# Design review: an antibody Fv against a tail fiber assembly protein

The target is a tail fiber assembly protein from Enterobacteriaceae.

Target sequence: VLITQPGDYPADTTTKQPATPWDTWNGEAWVTDTERQRAAELEVARQQRQQRVKQAMASVDLINLKLRAGRSLKPEETAKLNAVLDYIDELNALDISTAPEISWPEAPLALAG

Starting Fv (heavy chain H: and light chain L:, each numbered sequentially; target residues carry no prefix): VH: EVQLQQSGAELVRPGALVKLSCKASGFGVFSAIIHWVKQRPEQGLELIGWILLLFDLTIYDPKFQDKASITADTSSNTAYLQLSSLTSEDTAVYYCARERLAHLKYWGQGTTLTVSS VL: DIKMTQSPSSMSASLGESVTITCKASRDIDDMLSWYQQKPWKSPKTLIYYADNLLDGVPSRFSGSGSGQDYSLTISSLESDDTATYYCLQGAGLISTFGSGTKLELK

The two are predicted to dock like this:
């Protein structure tokens, strides 16, 4: 609980502090609202996945443009496209319910080129 | 395990429309390249076209441009081939296949379409 | 549009022999060539991709070679299980095209 005014403080707040942003005062101690904490951690994980997907998609923007223009791909472009597609599939299949402890797939070297 | 499970055989009249399905398991269709392939009786293989939902991109061989419509649905993880204005020339086995590294690595079992007058 | 010329259209060979099937592309396809085996009433099965890479589980008696426009599939020490139709596929164009197929029969 955010303490916003004098007089709104729980009786024992002078001796203890919340450990997390999701702690609420129960009259004796700060307790974590684990449901809200879990929801926030899941949302952060979803945003992290979305950012990784967005970065991966951007790395193949030129390949997408070539295909839309009716042009063929070279072998290295096909390999890059496949690596990025596999990475995105891995990201989308990842079980993020383990947030905040997530083993993110390693980005392919193709993202660097 | 990657699998492509296709819908059952179809017997249809000329001029009709048919929609064939290809359900994927072991991977998501959103970021996969799925091809459709036609094989007429006693004939070779022809690519119809392919889809990549990630790019919102569907590509057709020109001779199928006015015959075929390829779609896919992420919620059912299924790709579709719709064929219109059917004639006896459309009698064939139709395969879906997933492309990997410029080759068709995984194949569905095929759907037989018979167009009878 | 990349045209694939596959030859021969059919062949007969004896057990234990070696045979070669060829595909010629209408332009340089930069090794983006794959080979498929199809038995009657079955889906095609990929044997080779990128001209000479065998898929896992494909017997080593199958080999691919070639570059540029000219590619070959060689089957050494033919076995009865090799009776099938073989196709090449170019993966270099926006839309891929198959060769016309080679039907292999054992004497």
């Amino acid at each position: 609980v955010l303490i916003t005014q004098p007089g709104d403080y729980p009786a024992d707040t002078t001796t203890k502090q919340p450990a997390t942003p999701w702690d609420t005062w129960n009259g004796e101690a700060w307790v974590t609202d684990t449901e809200r904490q879990r929801a926030a951690e899941l949302e952060v994980a979803r945003q992290q996945r979305q950012q990784r997907v967005k970065q991966a998609m951007a790395s193949v923007d030129l390949i997408n443009l070539k295909l839309r223009a009716g042009r063929s791909l070279k072998p290295e472009e096909t390999a890059k496209l496949n690596a990025v597609l596999d990475y995105i599939d891995e990201l989308n299949a990842l079980d993020i319910s383990t947030a905040p402890e997530i083993s993110w797939p390693e980005a392919p070297l193709a993202l660097a080129g | 395990e990657v699998q492509l499970q296709q819908s059952g055989a179809e017997l249809v009249r000329p001029g009709a429309l048919v929609k064939l399905s290809c359900k994927a398991s072991g991977f998501g269709v959103f970021s996969a390249i799925i091809h459709w392939v036609k094989q007429r009786p006693e004939q070779g293989l022809e690519l119809i076209g392919w889809i990549l939902l990630l790019f919102d991109l569907t590509i057709y061989d020109p001779k199928f441009q006015d015959k075929a419509s390829i779609t896919a649905d992420t919620s059912s993880n299924t790709a579709y081939l719709q064929l219109s204005s059917l004639t006896s020339e459309d009698t064939a086995v139709y395969y879906c296949a997933r492309e990997r590294l410029a080759h068709l690595k995984y194949w569905g079992q095929g759907t037989t379409l018979t167009v009878s007058s | 549009d990349i045209k694939m010329t596959q030859s021969p259209s059919s062949m007969s060979a004896s057990l234990g022999e070696s045979v070669t099937i060829t595909c010629k592309a209408s332009r340089d396809i930069d090794d983006m060539l794959s080979w498929y085996q199809q038995k009657p009433w079955k889906s095609p099965k990929t044997l080779i991709y990128y001209a000479d890479n065998l898929l896992d589980g494909v017997p080593s008696r199958f080999s691919g070679s070639g570059s540029g426009q000219d590619y070959s599939l060689t089957i050494s020490s033919l076995e009865s299980d090799d009776t099938a139709t073989y196709y090449c596929l170019q993966g270099a164009g926006l839309i891929s095209t198959f060769g016309s197929g080679t039907k292999l029969e054992l004497k």

All structures and binding effects described here are computed predictions, not measurements.

## 1. H:L57H

What H:L57H does is sharply reduce predicted binding. H:Leu57, in CDR-H2, rests against the target's Leu67, whereas the mutant has no reliable modelled placement. A polar imidazole is probably a poor substitute in this leucine pairing. The starting design remains the reference.

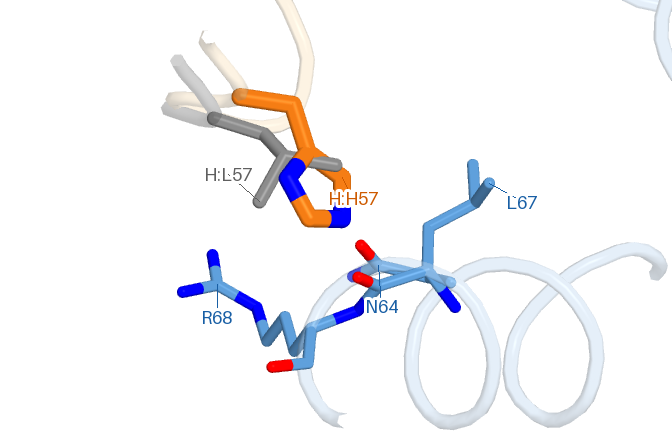
H:L57H, with the old side chain gray, the new one orange, and target residues Asn64, Leu67 and Arg68 blue. Each close-up shows one of several predicted models, with close polar atoms joined by dashes; a bond that most other predictions lack is treated as absent in the text.

## 2. L:D30E, L:A92T and L:L94I

With L:D30E, L:A92T and L:L94I, the binder is predicted to hold the target more firmly. In CDR-L3, L:Ile94 keeps leucine's contact with Gly70 and adds Leu67, while L:Thr92 preserves the backbone hydrogen bond to Ser72. In CDR-L1, L:Glu30 only grazes Lys74 and Pro75, where aspartate lay against Pro75. Elsewhere, H:Ser31 gains a hydrogen bond to the Leu85 backbone.

Extra nonpolar cover for Leu67 may help, but no replacement is tested alone. This mutant becomes the reference.

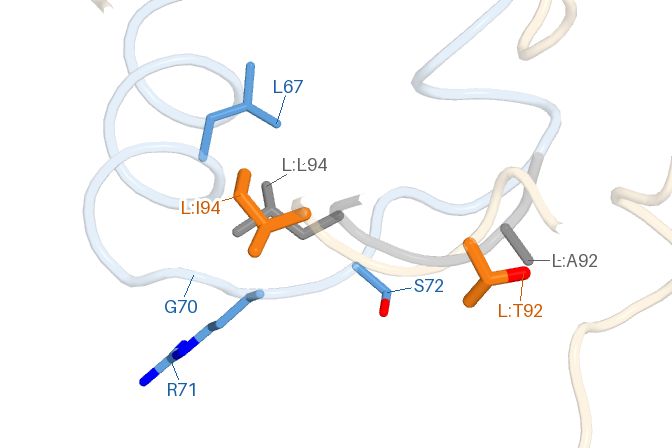
L:L94I and L:A92T beside target residues Leu67, Gly70, Arg71 and Ser72.

## 3. H:I33Y, H:F55Y and H:L101V

Predicted affinity after H:I33Y, H:F55Y and H:L101V is greatly reduced. In the reference, H:Ile33 meets Leu85, H:Phe55 nestles among Val60, Asn64, Leu67 and Leu81, and H:Leu101 lies against Asn82. The mutant cannot be positioned with confidence. The tyrosines may bring unwelcome bulk and hydroxyls to largely nonpolar surfaces, though the three effects cannot be separated.

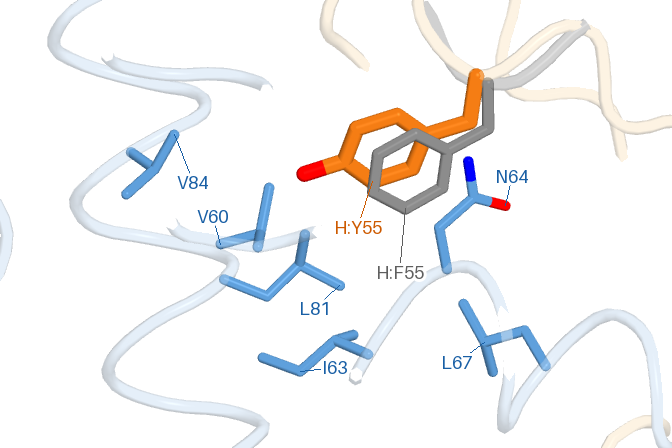
H:F55Y laid onto the reference pose, near target residues Val60, Asn64, Leu67 and Leu81.

## 4. H:F55N

The H:F55N mutant is expected to engage the target far less strongly than the reference does. It has no dependable bound pose. Asparagine is small and polar, so it presumably cannot fill the space that the CDR-H2 phenyl ring occupies among Val60, Leu67 and Leu81.

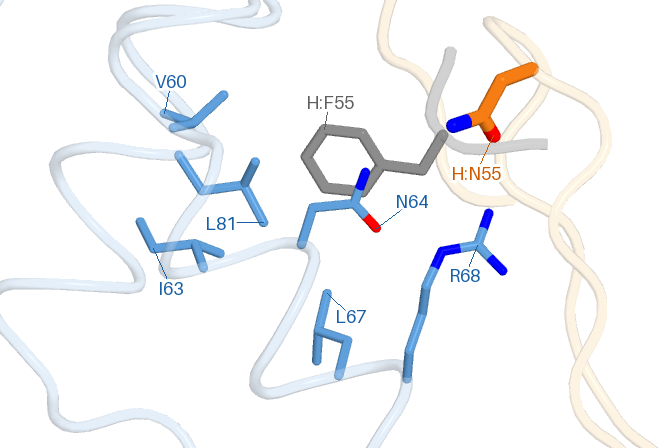
H:F55N laid onto the reference pose, with target residues Val60, Ile63, Leu67 and Leu81.

## 5. H:G28A, H:L54K and L:E30V

Together, H:G28A, H:L54K and L:E30V cut predicted binding severely. In the reference, the H:Gly28 backbone hydrogen-bonds to Asp89, H:Leu54 sits against Met57 and Ile88, and L:Glu30 skims Lys74 and Pro75. The mutant's placement is uncertain. A lysine charge on a hydrophobic patch is a plausible cause, but the other replacements may contribute.

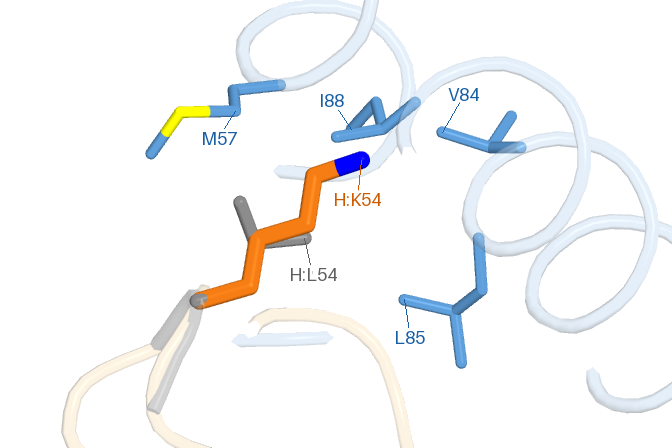
H:L54K overlaid on the reference pose, near target residues Met57, Val84, Leu85 and Ile88.

## 6. H:W50E

With H:W50E, the modelled binder holds the target less firmly. H:Trp50, in CDR-H2, covers Leu67; glutamate finds no lasting partner, and L:Ile94 loses its own contact with Leu67. This suggests that the indole supports a hydrophobic cluster spanning both chains, which a carboxylate cannot sustain.

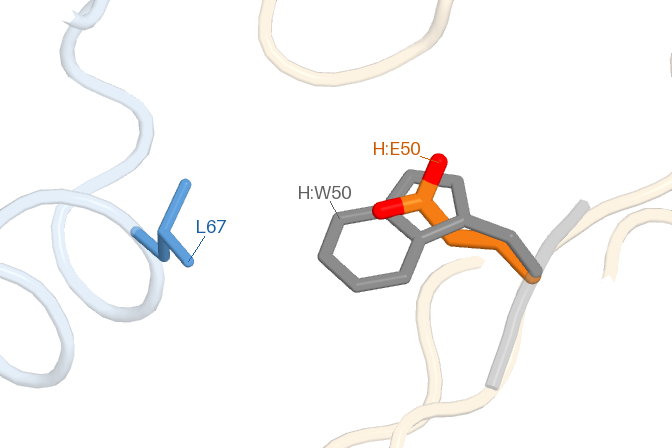
H:W50E beside the target's Leu67.

## 7. H:L101R and H:A102G

Computed affinity after H:L101R and H:A102G is improved. In CDR-H3, H:Leu101 meets Asn82 through both packing and a backbone hydrogen bond, whereas arginine only brushes it. H:Gly102 trades alanine's faint contact with Thr78 for one with Asn82, and H:Ser31 loses its hydrogen bond to Leu85. These thinner contacts do not explain the gain. Both replacements enter the reference.

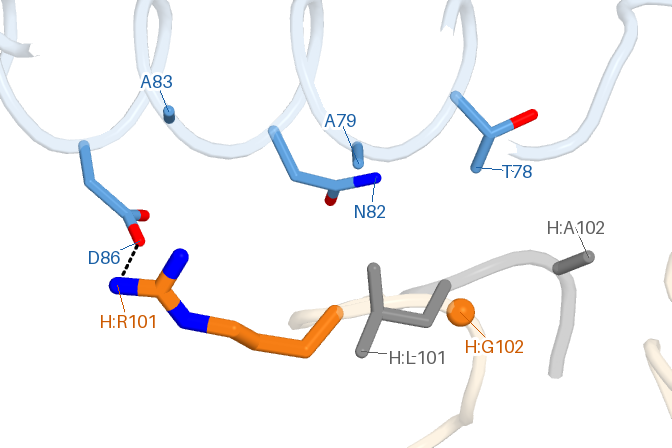
H:L101R and H:A102G with target residues Thr78, Ala79, Asn82 and Asp86.

## 8. H:R98Y and H:R100L

The mutant carrying H:R98Y and H:R100L is predicted to engage the target much more weakly than the reference. Before the change, H:Arg100 forms a salt bridge with Asp86, and H:Arg98 lightly touches Asp86 and Asp89. Afterward, no convincing pose emerges. Removing two positive charges from CDR-H3 probably spoils its match to this acidic stretch of helix.

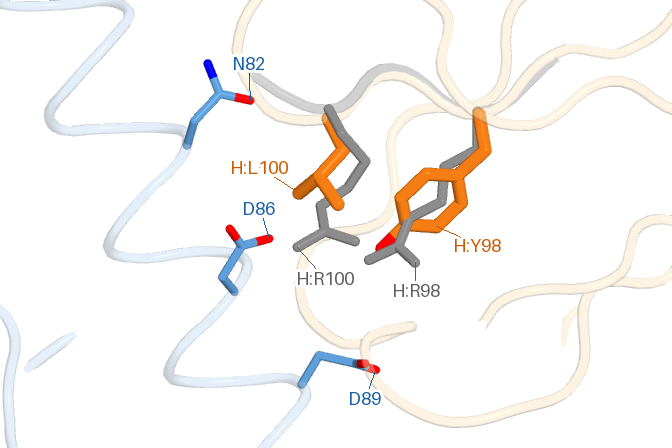
H:R100L and H:R98Y laid onto the reference pose, near target residues Asn82, Asp86 and Asp89.

## 9. H:F55H

What H:F55H does is greatly weaken predicted binding. Phenylalanine's contacts with Val60, Asn64, Leu67 and Leu81 give way to a complex too uncertain to interpret. Histidine is aromatic but smaller and more polar, so a flat ring alone seems insufficient here.

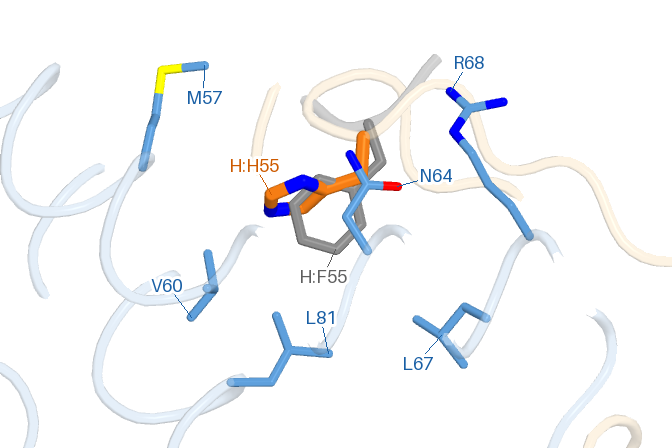
H:F55H overlaid on the reference pose, among target residues Val60, Asn64, Leu67 and Leu81.

## 10. H:S31Y, H:R100G and H:R101K

With H:S31Y, H:R100G and H:R101K, the binder is expected to hold the target far less firmly. In CDR-H1, H:Tyr31 keeps serine's contact with Ile88 and adds Val53. H:Lys101 makes a backbone hydrogen bond to Asp86, H:Arg98 gains a salt bridge with Asp89, and H:Glu99 hydrogen-bonds to Asn82.

However, H:Gly100 cannot keep the salt bridge to Asp86. H:Gly28 also loses its bond to Asp89, H:Leu54 its contact with Ile88, and H:Leu57 its contact with Arg68, while L:Glu30 approaches the like-charged Glu76. These costs apparently outweigh the new contacts.

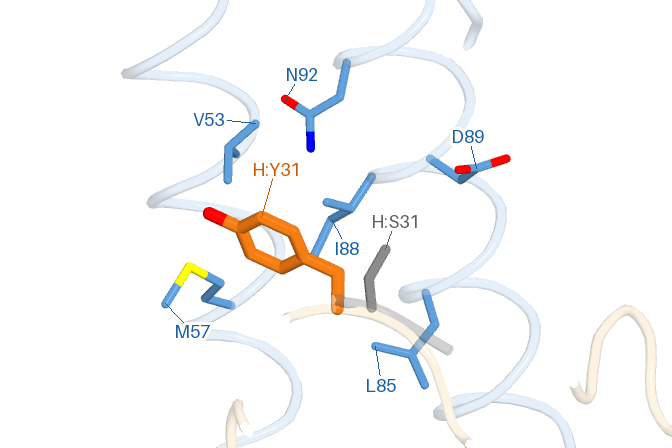
H:S31Y with target residues Val53, Met57, Leu85 and Ile88.

## 11. L:Y50N

Predicted affinity after L:Y50N is essentially unchanged. L:Tyr50, in CDR-L2, only just reaches Thr78, and asparagine makes no consistent contact. The ring seems to contribute little, and the reference stays as it is.

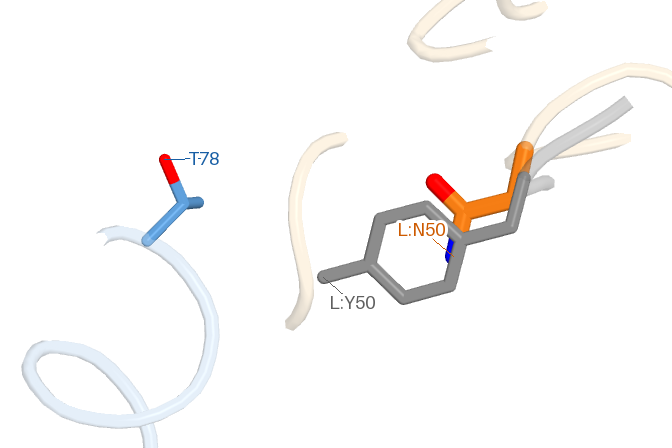
L:Y50N beside the target's Thr78.

## 12. H:F27L, H:L52F and H:L54G

The mutant with H:F27L, H:L52F and H:L54G is computed to engage the target far less strongly than the reference. H:Phe27 makes only marginal contact with Asp89, but H:Leu52 covers Leu85, and H:Leu54 covers Met57 and Ile88. The mutant yields no trustworthy pose. Phenylalanine may crowd one site while glycine leaves the other bare, although neither effect is isolated.

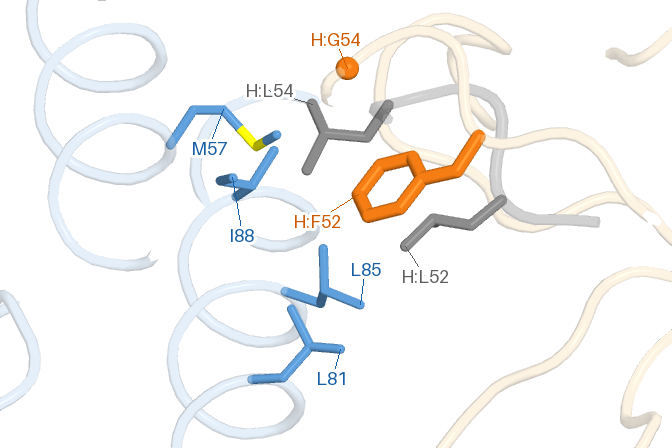
H:L52F and H:L54G near target residues Met57, Leu81, Leu85 and Ile88.

## 13. H:F55Y and H:D56K

The effect of H:F55Y with H:D56K is a steep fall in predicted binding. Both original residues make backbone hydrogen bonds to Arg68, and how the mutant would sit is unresolved. Lysine could repel Arg68, and the tyrosine hydroxyl could fit poorly in phenylalanine's largely nonpolar site.

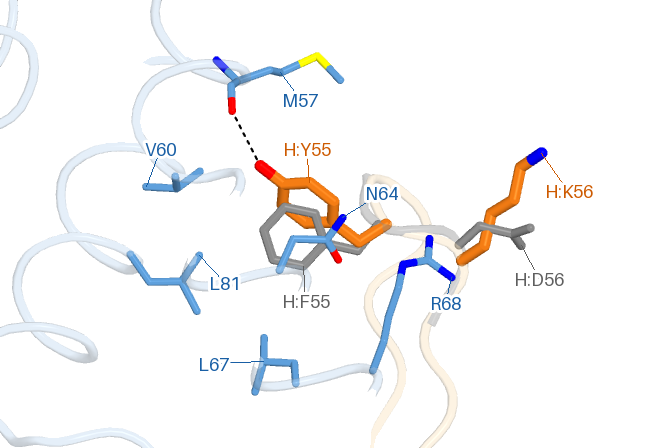
H:F55Y and H:D56K with target residues Val60, Asn64, Leu67 and Arg68.

## 14. H:R101L, H:G102L and L:G93L

With H:R101L, H:G102L and L:G93L, the modelled binder holds the target about as firmly as before. Each leucine replaces a glancing contact with a closer one: H:Leu101 with Asn82, H:Leu102 with Thr78, and L:Leu93 with Leu67. H:Ser31 and H:Arg100 gain hydrogen bonds to Leu85 and Asn82, respectively.

Meanwhile, L:Glu30 loses Pro75, L:Met32 loses Thr78, and L:Thr92 loses its bond to Ser72. Gains and losses appear to cancel, and the reference is retained.

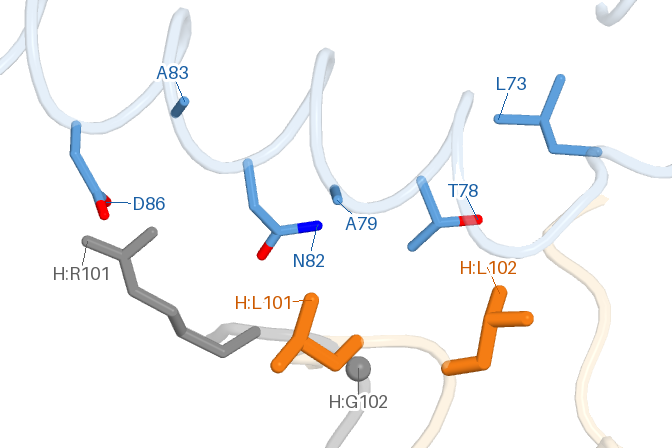
H:R101L and H:G102L near target residues Thr78, Ala79, Asn82 and Asp86.

## 15. H:R101Y

Predicted affinity after H:R101Y is improved. Where arginine merely grazes Asn82, tyrosine lies against Ala79 and Asn82 and restores the backbone hydrogen bond to Asn82. H:Ser31 also gains contact with Leu85. A broad, rigid ring probably covers this helical surface better than flexible arginine. The replacement is kept.

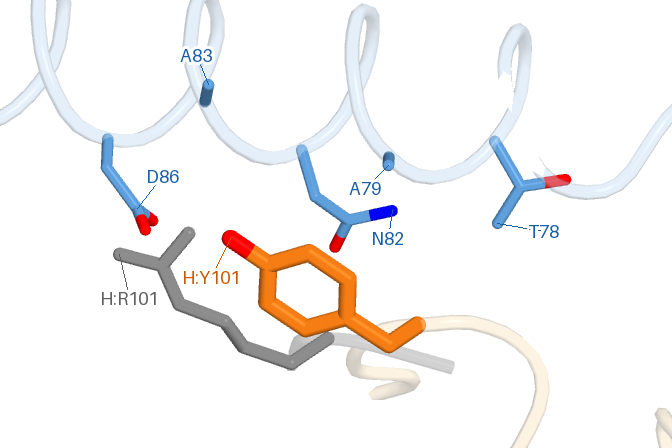
H:R101Y with target residues Thr78, Ala79, Asn82 and Ala83.

## The final design

The best design is mutant 15, which differs from the start by H:L101Y, H:A102G, L:D30E, L:A92T and L:L94I. It is predicted to bind far better than the starting Fv, with a confidently modelled interface.

Final sequence: VH: EVQLQQSGAELVRPGALVKLSCKASGFGVFSAIIHWVKQRPEQGLELIGWILLLFDLTIYDPKFQDKASITADTSSNTAYLQLSSLTSEDTAVYYCARERYGHLKYWGQGTTLTVSS VL: DIKMTQSPSSMSASLGESVTITCKASRDIEDMLSWYQQKPWKSPKTLIYYADNLLDGVPSRFSGSGSGQDYSLTISSLESDDTATYYCLQGTGIISTFGSGTKLELK

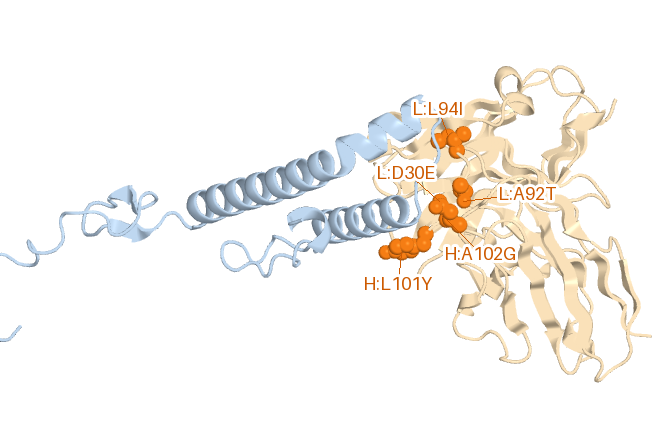
The final complex, with the target pale blue, the binder pale orange, and side chains that differ from the start as orange spheres.

## What this target wants

The predictions favor a hydrophobic CDR-H2 against the target's helices. The clearest evidence is for phenylalanine at H:55, among Val60, Leu67 and Leu81, and for H:Trp50 and H:Leu57 over Leu67. Aliphatic side chains at H:33, H:52 and H:54, and H:Arg100 opposite Asp86, also look worth keeping, though that evidence comes from combined replacements.

Tyrosine is favored over arginine at H:101, alongside H:Gly102. L:Glu30, L:Thr92 and L:Ile94 are favored as a set, around Leu67, Pro75 and the loop between them, while L:50 tolerates asparagine.

The predictions argue against polar or charged replacements in the hydrophobic core, and against removing the arginines that face Asp86 and Asp89. They also give no reward here to mutants that add contacts while giving up several established ones.